Interviewer: The target is a PepSY domain-containing protein from Acidobacteriota: MNATEVERLVRDVIVHGGLPFTVLSVSSSPPGWTITVRSETGDIVQFPLADGRPVDMRITIQDTLEGQS

The starting binder is a nanobody, numbered sequentially along its chain: QVQLVESGGGLVQTGDSLRLSCAASGRTDSVKHRGWFRQAPGKERELVAAIFWKTGDAYYADFAKGRFTISRDNAKNMLYLRMSSLKPEDTAVYYCAASTNYRVNDNTERYAYWGQGTQVTVSS

In silico complex, binder last:
């Protein structure tokens, strides 16, 4: 996947999961990605996302952001 | 467990610069970000700045923007705060803190590890 596709994936997980975050950036951080989001209260969250199958990446995004809600 | 030890505080004059250091020891592999808090007499402890350890990306409270710079040296396991253009209202005890959460916020309960603090006093 490229950064644009990963950003879309992160937004999709947020919307479908009803998670209280907005995507700020996705950057390449080999061997994966660095995801930066902002909460509804303005807090910044930054976490790593391993590159891989989209289904596995979706699970990681959802689990990580639910732990930060 | 993580131990944090601050240094570099002292008495300085308005307009001076000062660099605080924080040495970390112990198991820091679970620490996701580190930061500086400060507490002035009669006030609550407040976030000054934080840095995401893996990326080095920094976050600043509004009062710190433009005057303070947070940085890290991963090889030495050191966190720094360079403070410039210091004012009497910057007088406080400055604390190093570390969090195992990916979320930066000013809620002190989300920070598992704290140093003892270092006093910064800015005279007019």
């Amino acid at each position: 996947m490229n950064a644009t596709e990963v950003e879309r994936l992160v937004r999709d997980v947020i919307v479908h999961g009803g998670l209280p975050f907005t995507v700020l950036s996705v950057s390449s951080s080999p061997p994966g990605w660095t995801i930066t989001v902002r909460s509804e209260t303005g807090d910044i969250v930054q976490f790593p996302l391993a590159d891989g199958r989209p289904v596995d990446m979706r699970i990681t995004i959802q689990d990580t952001l639910e732990g930060q809600s | 467990q993580v131990q944090l030890v601050e240094s570099g505080g002292g008495l300085v004059q308005t307009g001076d610069s000062l660099r605080l250091s924080c040495a970390a020891s112990g198991r820091t592999d679970s620490v996701k970000h580190r930061g500086w808090f400060r507490q002035a007499p009669g006030k609550e402890r407040e976030l000054v700045a934080a840095i995401f350890w893996k990326t080095g990306d920094a976050y600043y409270a509004d009062f710190a923007k433009g005057r303070f710079t947070i940085s890290r040296d991963n090889a030495k396991n050191m966190l720094y705060l360079r403070m410039s253009s210091l004012k009497p209202e910057d007088t406080a005890v400055y604390y190093c803190a570390a969090s195992t959460n990916y979320r930066v916020n000013d809620n002190t309960e989300r920070y598992a590890y704290w140093g003892q603090g270092t006093q910064v006093t800015v005279s007019s």

Where do they meet?

Designer: Mainly along a target strand running from Asp43 to Pro48, with Ser39, Thr41 and the helical Thr64 and Gln68 nearby. The nanobody's CDR3 pairs with that strand, backbone to backbone, through Tyr102 and Val104, with Arg103 between them. CDR2 contributes Phe52, Thr55 and Asp57. All structures and outcomes here are computed, and real binding may differ.

Interviewer: What does the substitution R103I do?

Designer: Predicted affinity is much lower. The binder's Arg103 forms a salt bridge with target Asp43, hydrogen-bonds to Ser39, Thr41 and Gln68, and rests against Val45. Isoleucine has neither the charge nor the polar reach for this, which probably explains why no reliable complex emerges.

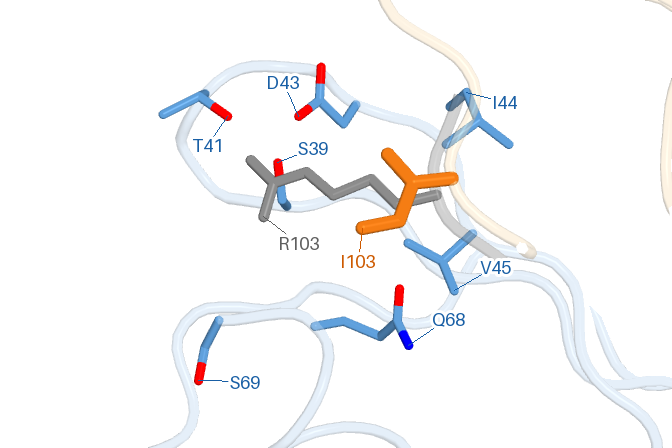
R103I near target Ser39, Thr41, Asp43 and Gln68, with the old side chain gray, the new one orange and target residues blue. In every panel, a dashed line is a polar contact in that particular model; some don't hold up in repeat predictions, and the text doesn't count them.

Interviewer: And F52S+Y102R?

Designer: The pair is predicted to impair binding severely, leaving the placement uncertain. Phe52 normally lies against target Ile44 and Gln46, while Tyr102 lies against Gln46, Phe47, Pro48, Thr64 and Gln68. Small serine and charged arginine seem poor replacements for those rings, though their effects cannot be separated.

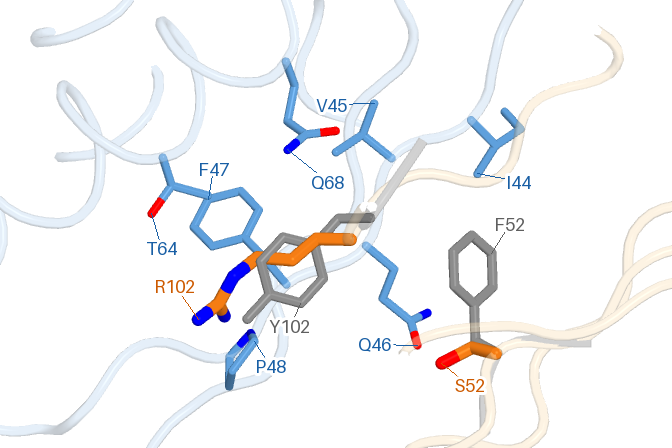
F52S+Y102R laid onto the reference pose, near target Ile44, Gln46, Phe47 and Pro48.

Interviewer: What about Y102L+R103N?

Designer: This variant is predicted to bind far more weakly, and has no dependable pose. Leucine lacks tyrosine's broad face, and neutral asparagine cannot form the salt bridge to target Asp43. Either could be responsible.

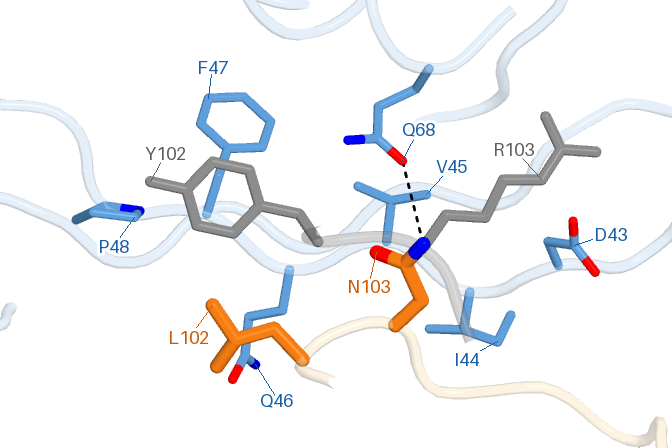
Y102L+R103N beside target Asp43, Gln46, Phe47 and Gln68.

Interviewer: How does F52N+T55N fare in CDR2?

Designer: Predicted affinity is far lower. Thr55 touches and hydrogen-bonds to target Gln46, alongside Phe52. Asparagines can form hydrogen bonds but offer little nonpolar surface, which may be why the binder finds no settled position.

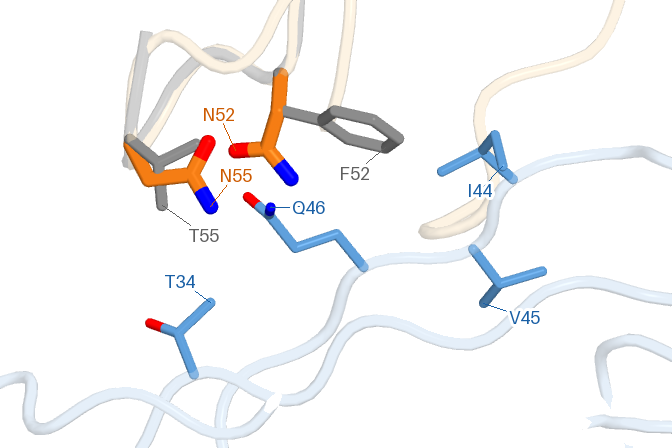
F52N+T55N laid onto the reference pose, near target Ile44 and Gln46.

Interviewer: And Y59D+Y102G?

Designer: Much weaker binding is predicted, with no trustworthy pose. Tyr59 in CDR2 only grazes target Ile44, and aspartate would put a charge by that hydrophobic residue. Glycine removes the Tyr102 side chain altogether, plausibly the greater loss.

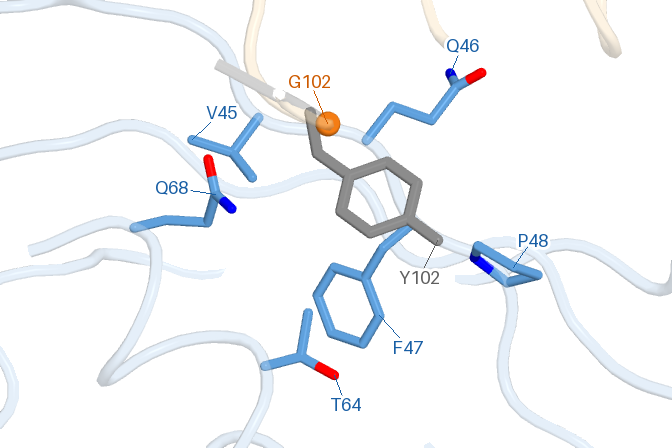
Y102G laid onto the reference pose, near target Gln46, Phe47 and Pro48.

Interviewer: What happens with D57H+N101Y?

Designer: Together they are predicted to impair binding greatly. Asp57 hydrogen-bonds to target Gln46, while Asn101 in CDR3 just brushes Gln68. Bulkier rings might disrupt that bond or crowd the loop, but the complex is too uncertain to tell.

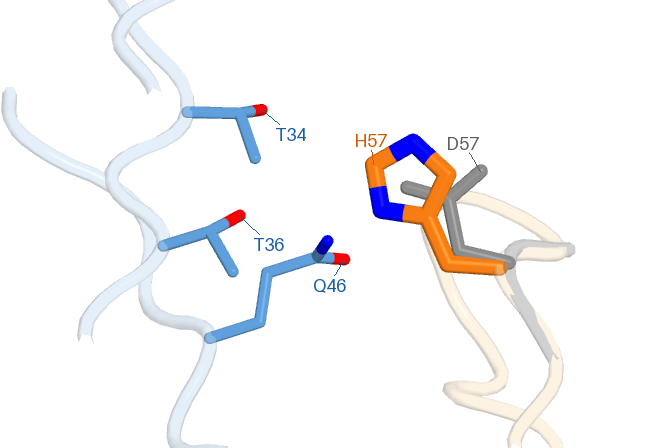
D57H laid onto the reference pose, near target Thr34, Thr36 and Gln46.

Interviewer: What about T100P+N105S in CDR3?

Designer: Predicted affinity is higher, and this becomes the reference. Asn105 hardly reaches target Asp43, whereas Ser105 hydrogen-bonds to it; a short hydroxyl side chain is a natural partner for a carboxylate. Neither threonine nor proline at 100 steadily touches the target, though proline might stiffen the loop. Either substitution could contribute.

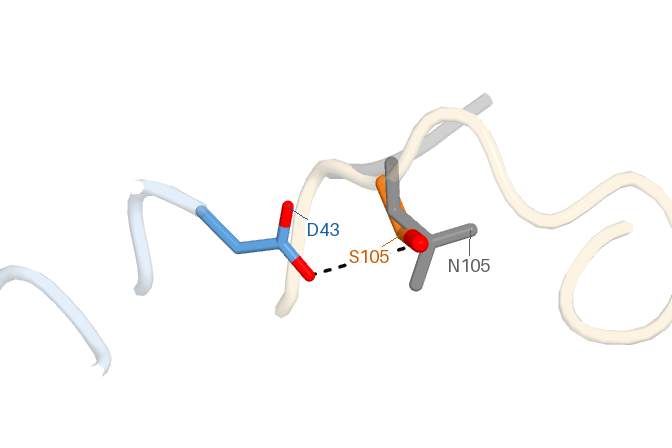
N105S beside target Asp43.

Interviewer: From there, Y102L+R103I?

Designer: It is predicted to bind much more weakly, without a credible pose. Tyrosine's ring and arginine's polar network both go, including the salt bridge to target Asp43. Ser105 apparently cannot compensate.

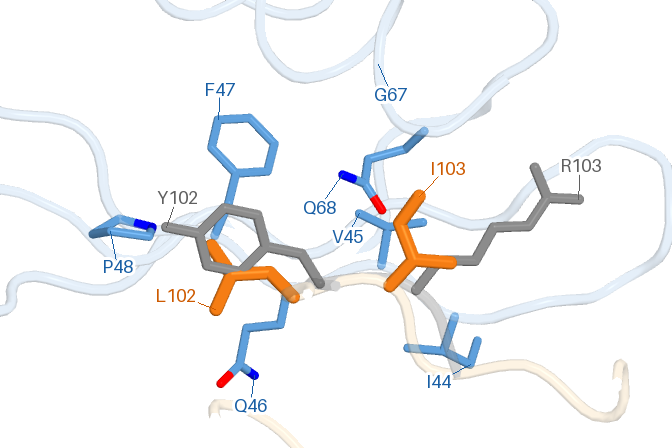
Y102L+R103I laid onto the reference pose, near target Val45, Gln46, Phe47 and Gln68.

Interviewer: And Y102L alone?

Designer: That is enough for far lower predicted affinity and an unresolved placement. Leucine has the same backbone available for pairing with target Gln46, so the side chain seems to matter. It probably cannot span Phe47, Pro48 and Thr64 as tyrosine does.

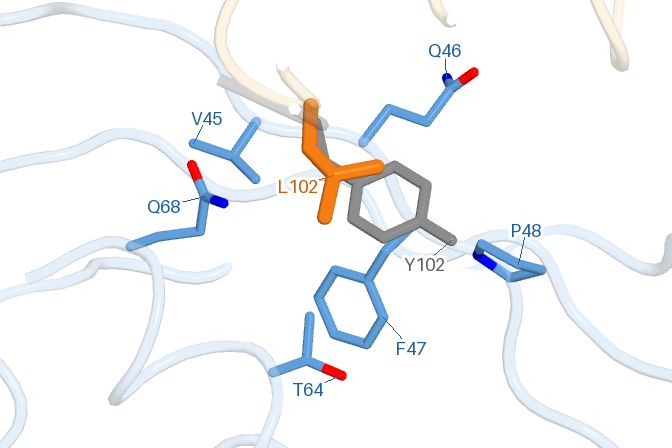
Y102L beside target Gln46, Phe47, Pro48 and Thr64.

Interviewer: How about N101R+V104I?

Designer: These are predicted to impair binding heavily, although a pose survives. Arg101 only skims target Gly67 and Gln68, and Ile104 keeps the backbone bond to Ile44. Phe52 gains contact with target Val45, but Tyr102's backbone loses its hydrogen bond to Gln68. The larger side chains may shift the loop, though these small changes hardly explain so large a drop.

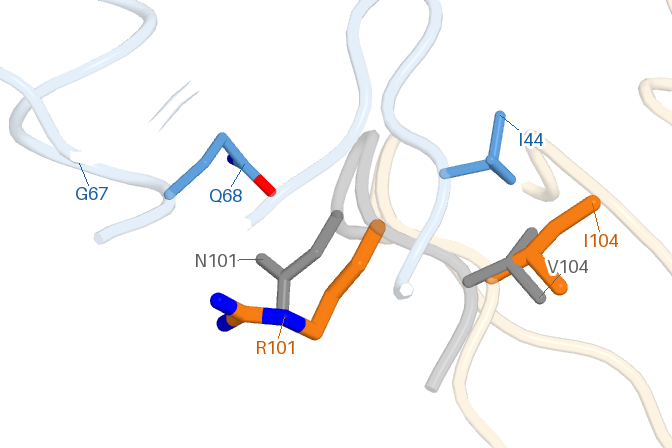
N101R+V104I near target Ile44, Gly67 and Gln68.

Interviewer: And D57I+Y102W?

Designer: Predicted affinity is much lower, and the docking is unreliable. Isoleucine cannot replace Asp57's hydrogen bond to target Gln46. Tryptophan is aromatic but may be too large for Tyr102's place; this pair cannot tell us whether it would be tolerated alone.

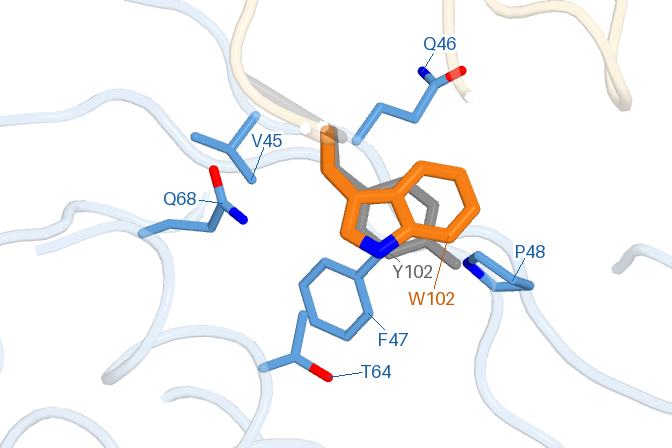
Y102W beside target Gln46, Phe47, Pro48 and Gln68.

Interviewer: What does F52I do?

Designer: It is predicted to weaken binding sharply, with no convincing pose left. Isoleucine is still hydrophobic, so the flat ring of Phe52 seems to be what suits target Ile44 and Gln46.

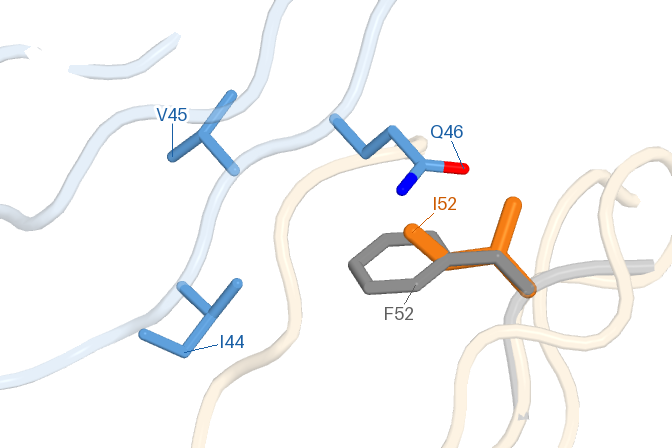
F52I laid onto the reference pose, near target Ile44, Val45 and Gln46.

Interviewer: And K54S, also in CDR2?

Designer: This one is predicted to bind more tightly, and it becomes the reference, keeping Pro100 and Ser105. Lys54 only grazes target Pro48, and Ser54 has no steady contact, so the contacts don't explain the gain. Perhaps removing a long, charged side chain without a partner eases the fit.

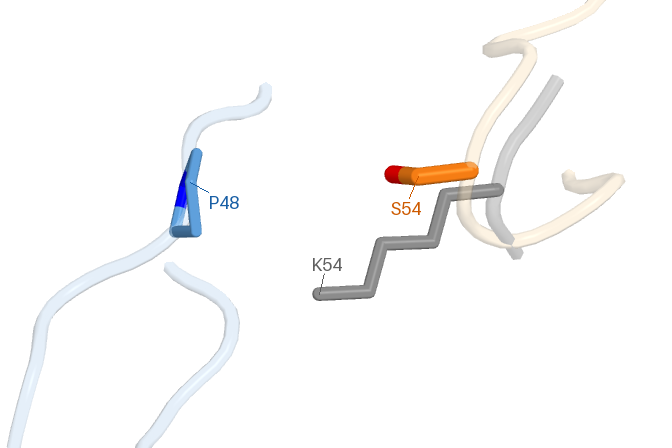
K54S near target Pro48.

Interviewer: What about S99G+Y111W?

Designer: Far lower affinity is predicted. Neither CDR3 position steadily touches the target, before or after. Yet Tyr102 loses its contacts with target Thr64 and Gln68, while Phe52 picks up Val45. The substitutions may alter how the loop is supported, drawing it away from the helix.

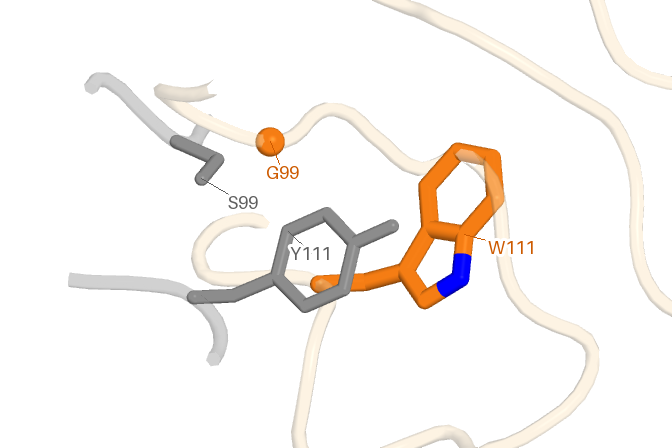
S99G+Y111W, with no target residue close enough to be drawn.

Interviewer: How does Y102L behave with Ser54 present?

Designer: It is again predicted to impair binding severely, and no firm pose appears. Ser54 does not seem to offset the loss of tyrosine's packing on target Phe47, Pro48 and Thr64.

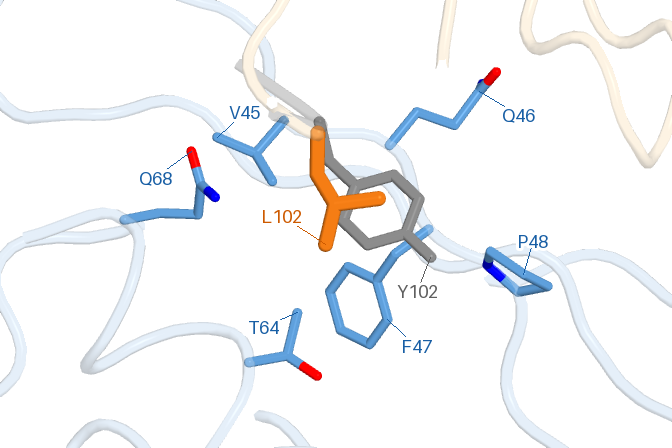
Y102L near target Phe47, Pro48, Thr64 and Gln68.

Interviewer: And Y102L+D106S?

Designer: Predicted affinity is far lower, but there is a pose to inspect. Leu102 keeps the backbone pairing with target Gln46, yet packs only against Gln68. Arg103 loses its hydrogen bond to Thr41 and the one from its backbone to Gln68. Serine at 106 removes a negative charge near target Asp43 and just grazes that residue, but any relief appears outweighed.

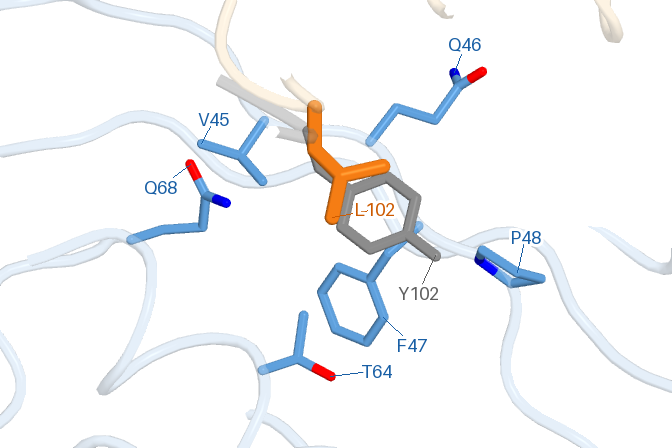
Y102L beside target Gln46, Phe47, Pro48 and Gln68.

Interviewer: What about Y102L+V104I?

Designer: This too is predicted to bind much more weakly. The backbone bonds to target Gln46 and Ile44 persist, and Phe52 gains Val45. However, Leu102 again packs only on Gln68, and Arg103 loses the same hydrogen bonds. Strand pairing alone appears insufficient.

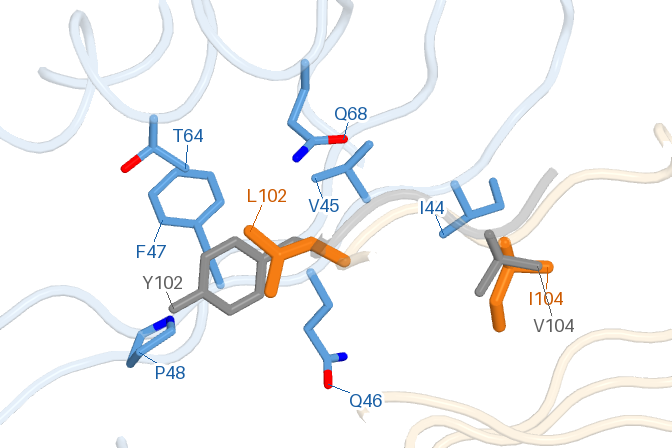
Y102L+V104I near target Ile44, Gln46, Phe47 and Gln68.

Interviewer: Which design comes out best overall?

Designer: The one carrying K54S+T100P+N105S. Its predicted affinity is much higher than the starting binder's, with moderate confidence in the interface. Its sequence is: QVQLVESGGGLVQTGDSLRLSCAASGRTDSVKHRGWFRQAPGKERELVAAIFWSTGDAYYADFAKGRFTISRDNAKNMLYLRMSSLKPEDTAVYYCAASPNYRVSDNTERYAYWGQGTQVTVSS

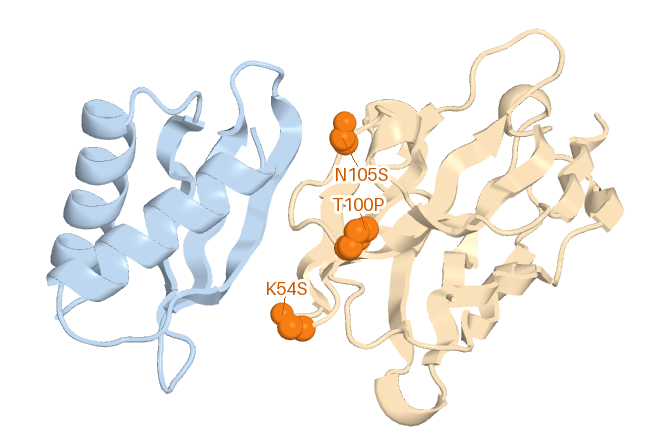
The whole final complex, target pale blue and binder pale orange, with side chains that differ from the start as orange spheres.

Interviewer: So what does this target want from a binder?

Designer: The predictions favor a CDR3 that pairs its backbone with target Ile44 and Gln46. On the binder, they favor tyrosine at 102 to cover target Phe47, Pro48 and the helix, arginine at 103 for Asp43 and its polar neighbors, and phenylalanine at 52 over Ile44 and Gln46. Single aliphatic substitutions at each are predicted to be very costly.

Binder Thr55 and Asp57 supply hydrogen bonds to target Gln46, and Tyr59 rests on Ile44, though none is varied alone. At the edges, the predictions favor small serine at 54, and serine at 105 facing target Asp43, together with proline at 100. They disfavor giving up the central rings or the arginine, and suggest caution with added bulk at 101 and 104 or changes at 99 and 111, where even residues away from the target may reshape the loop.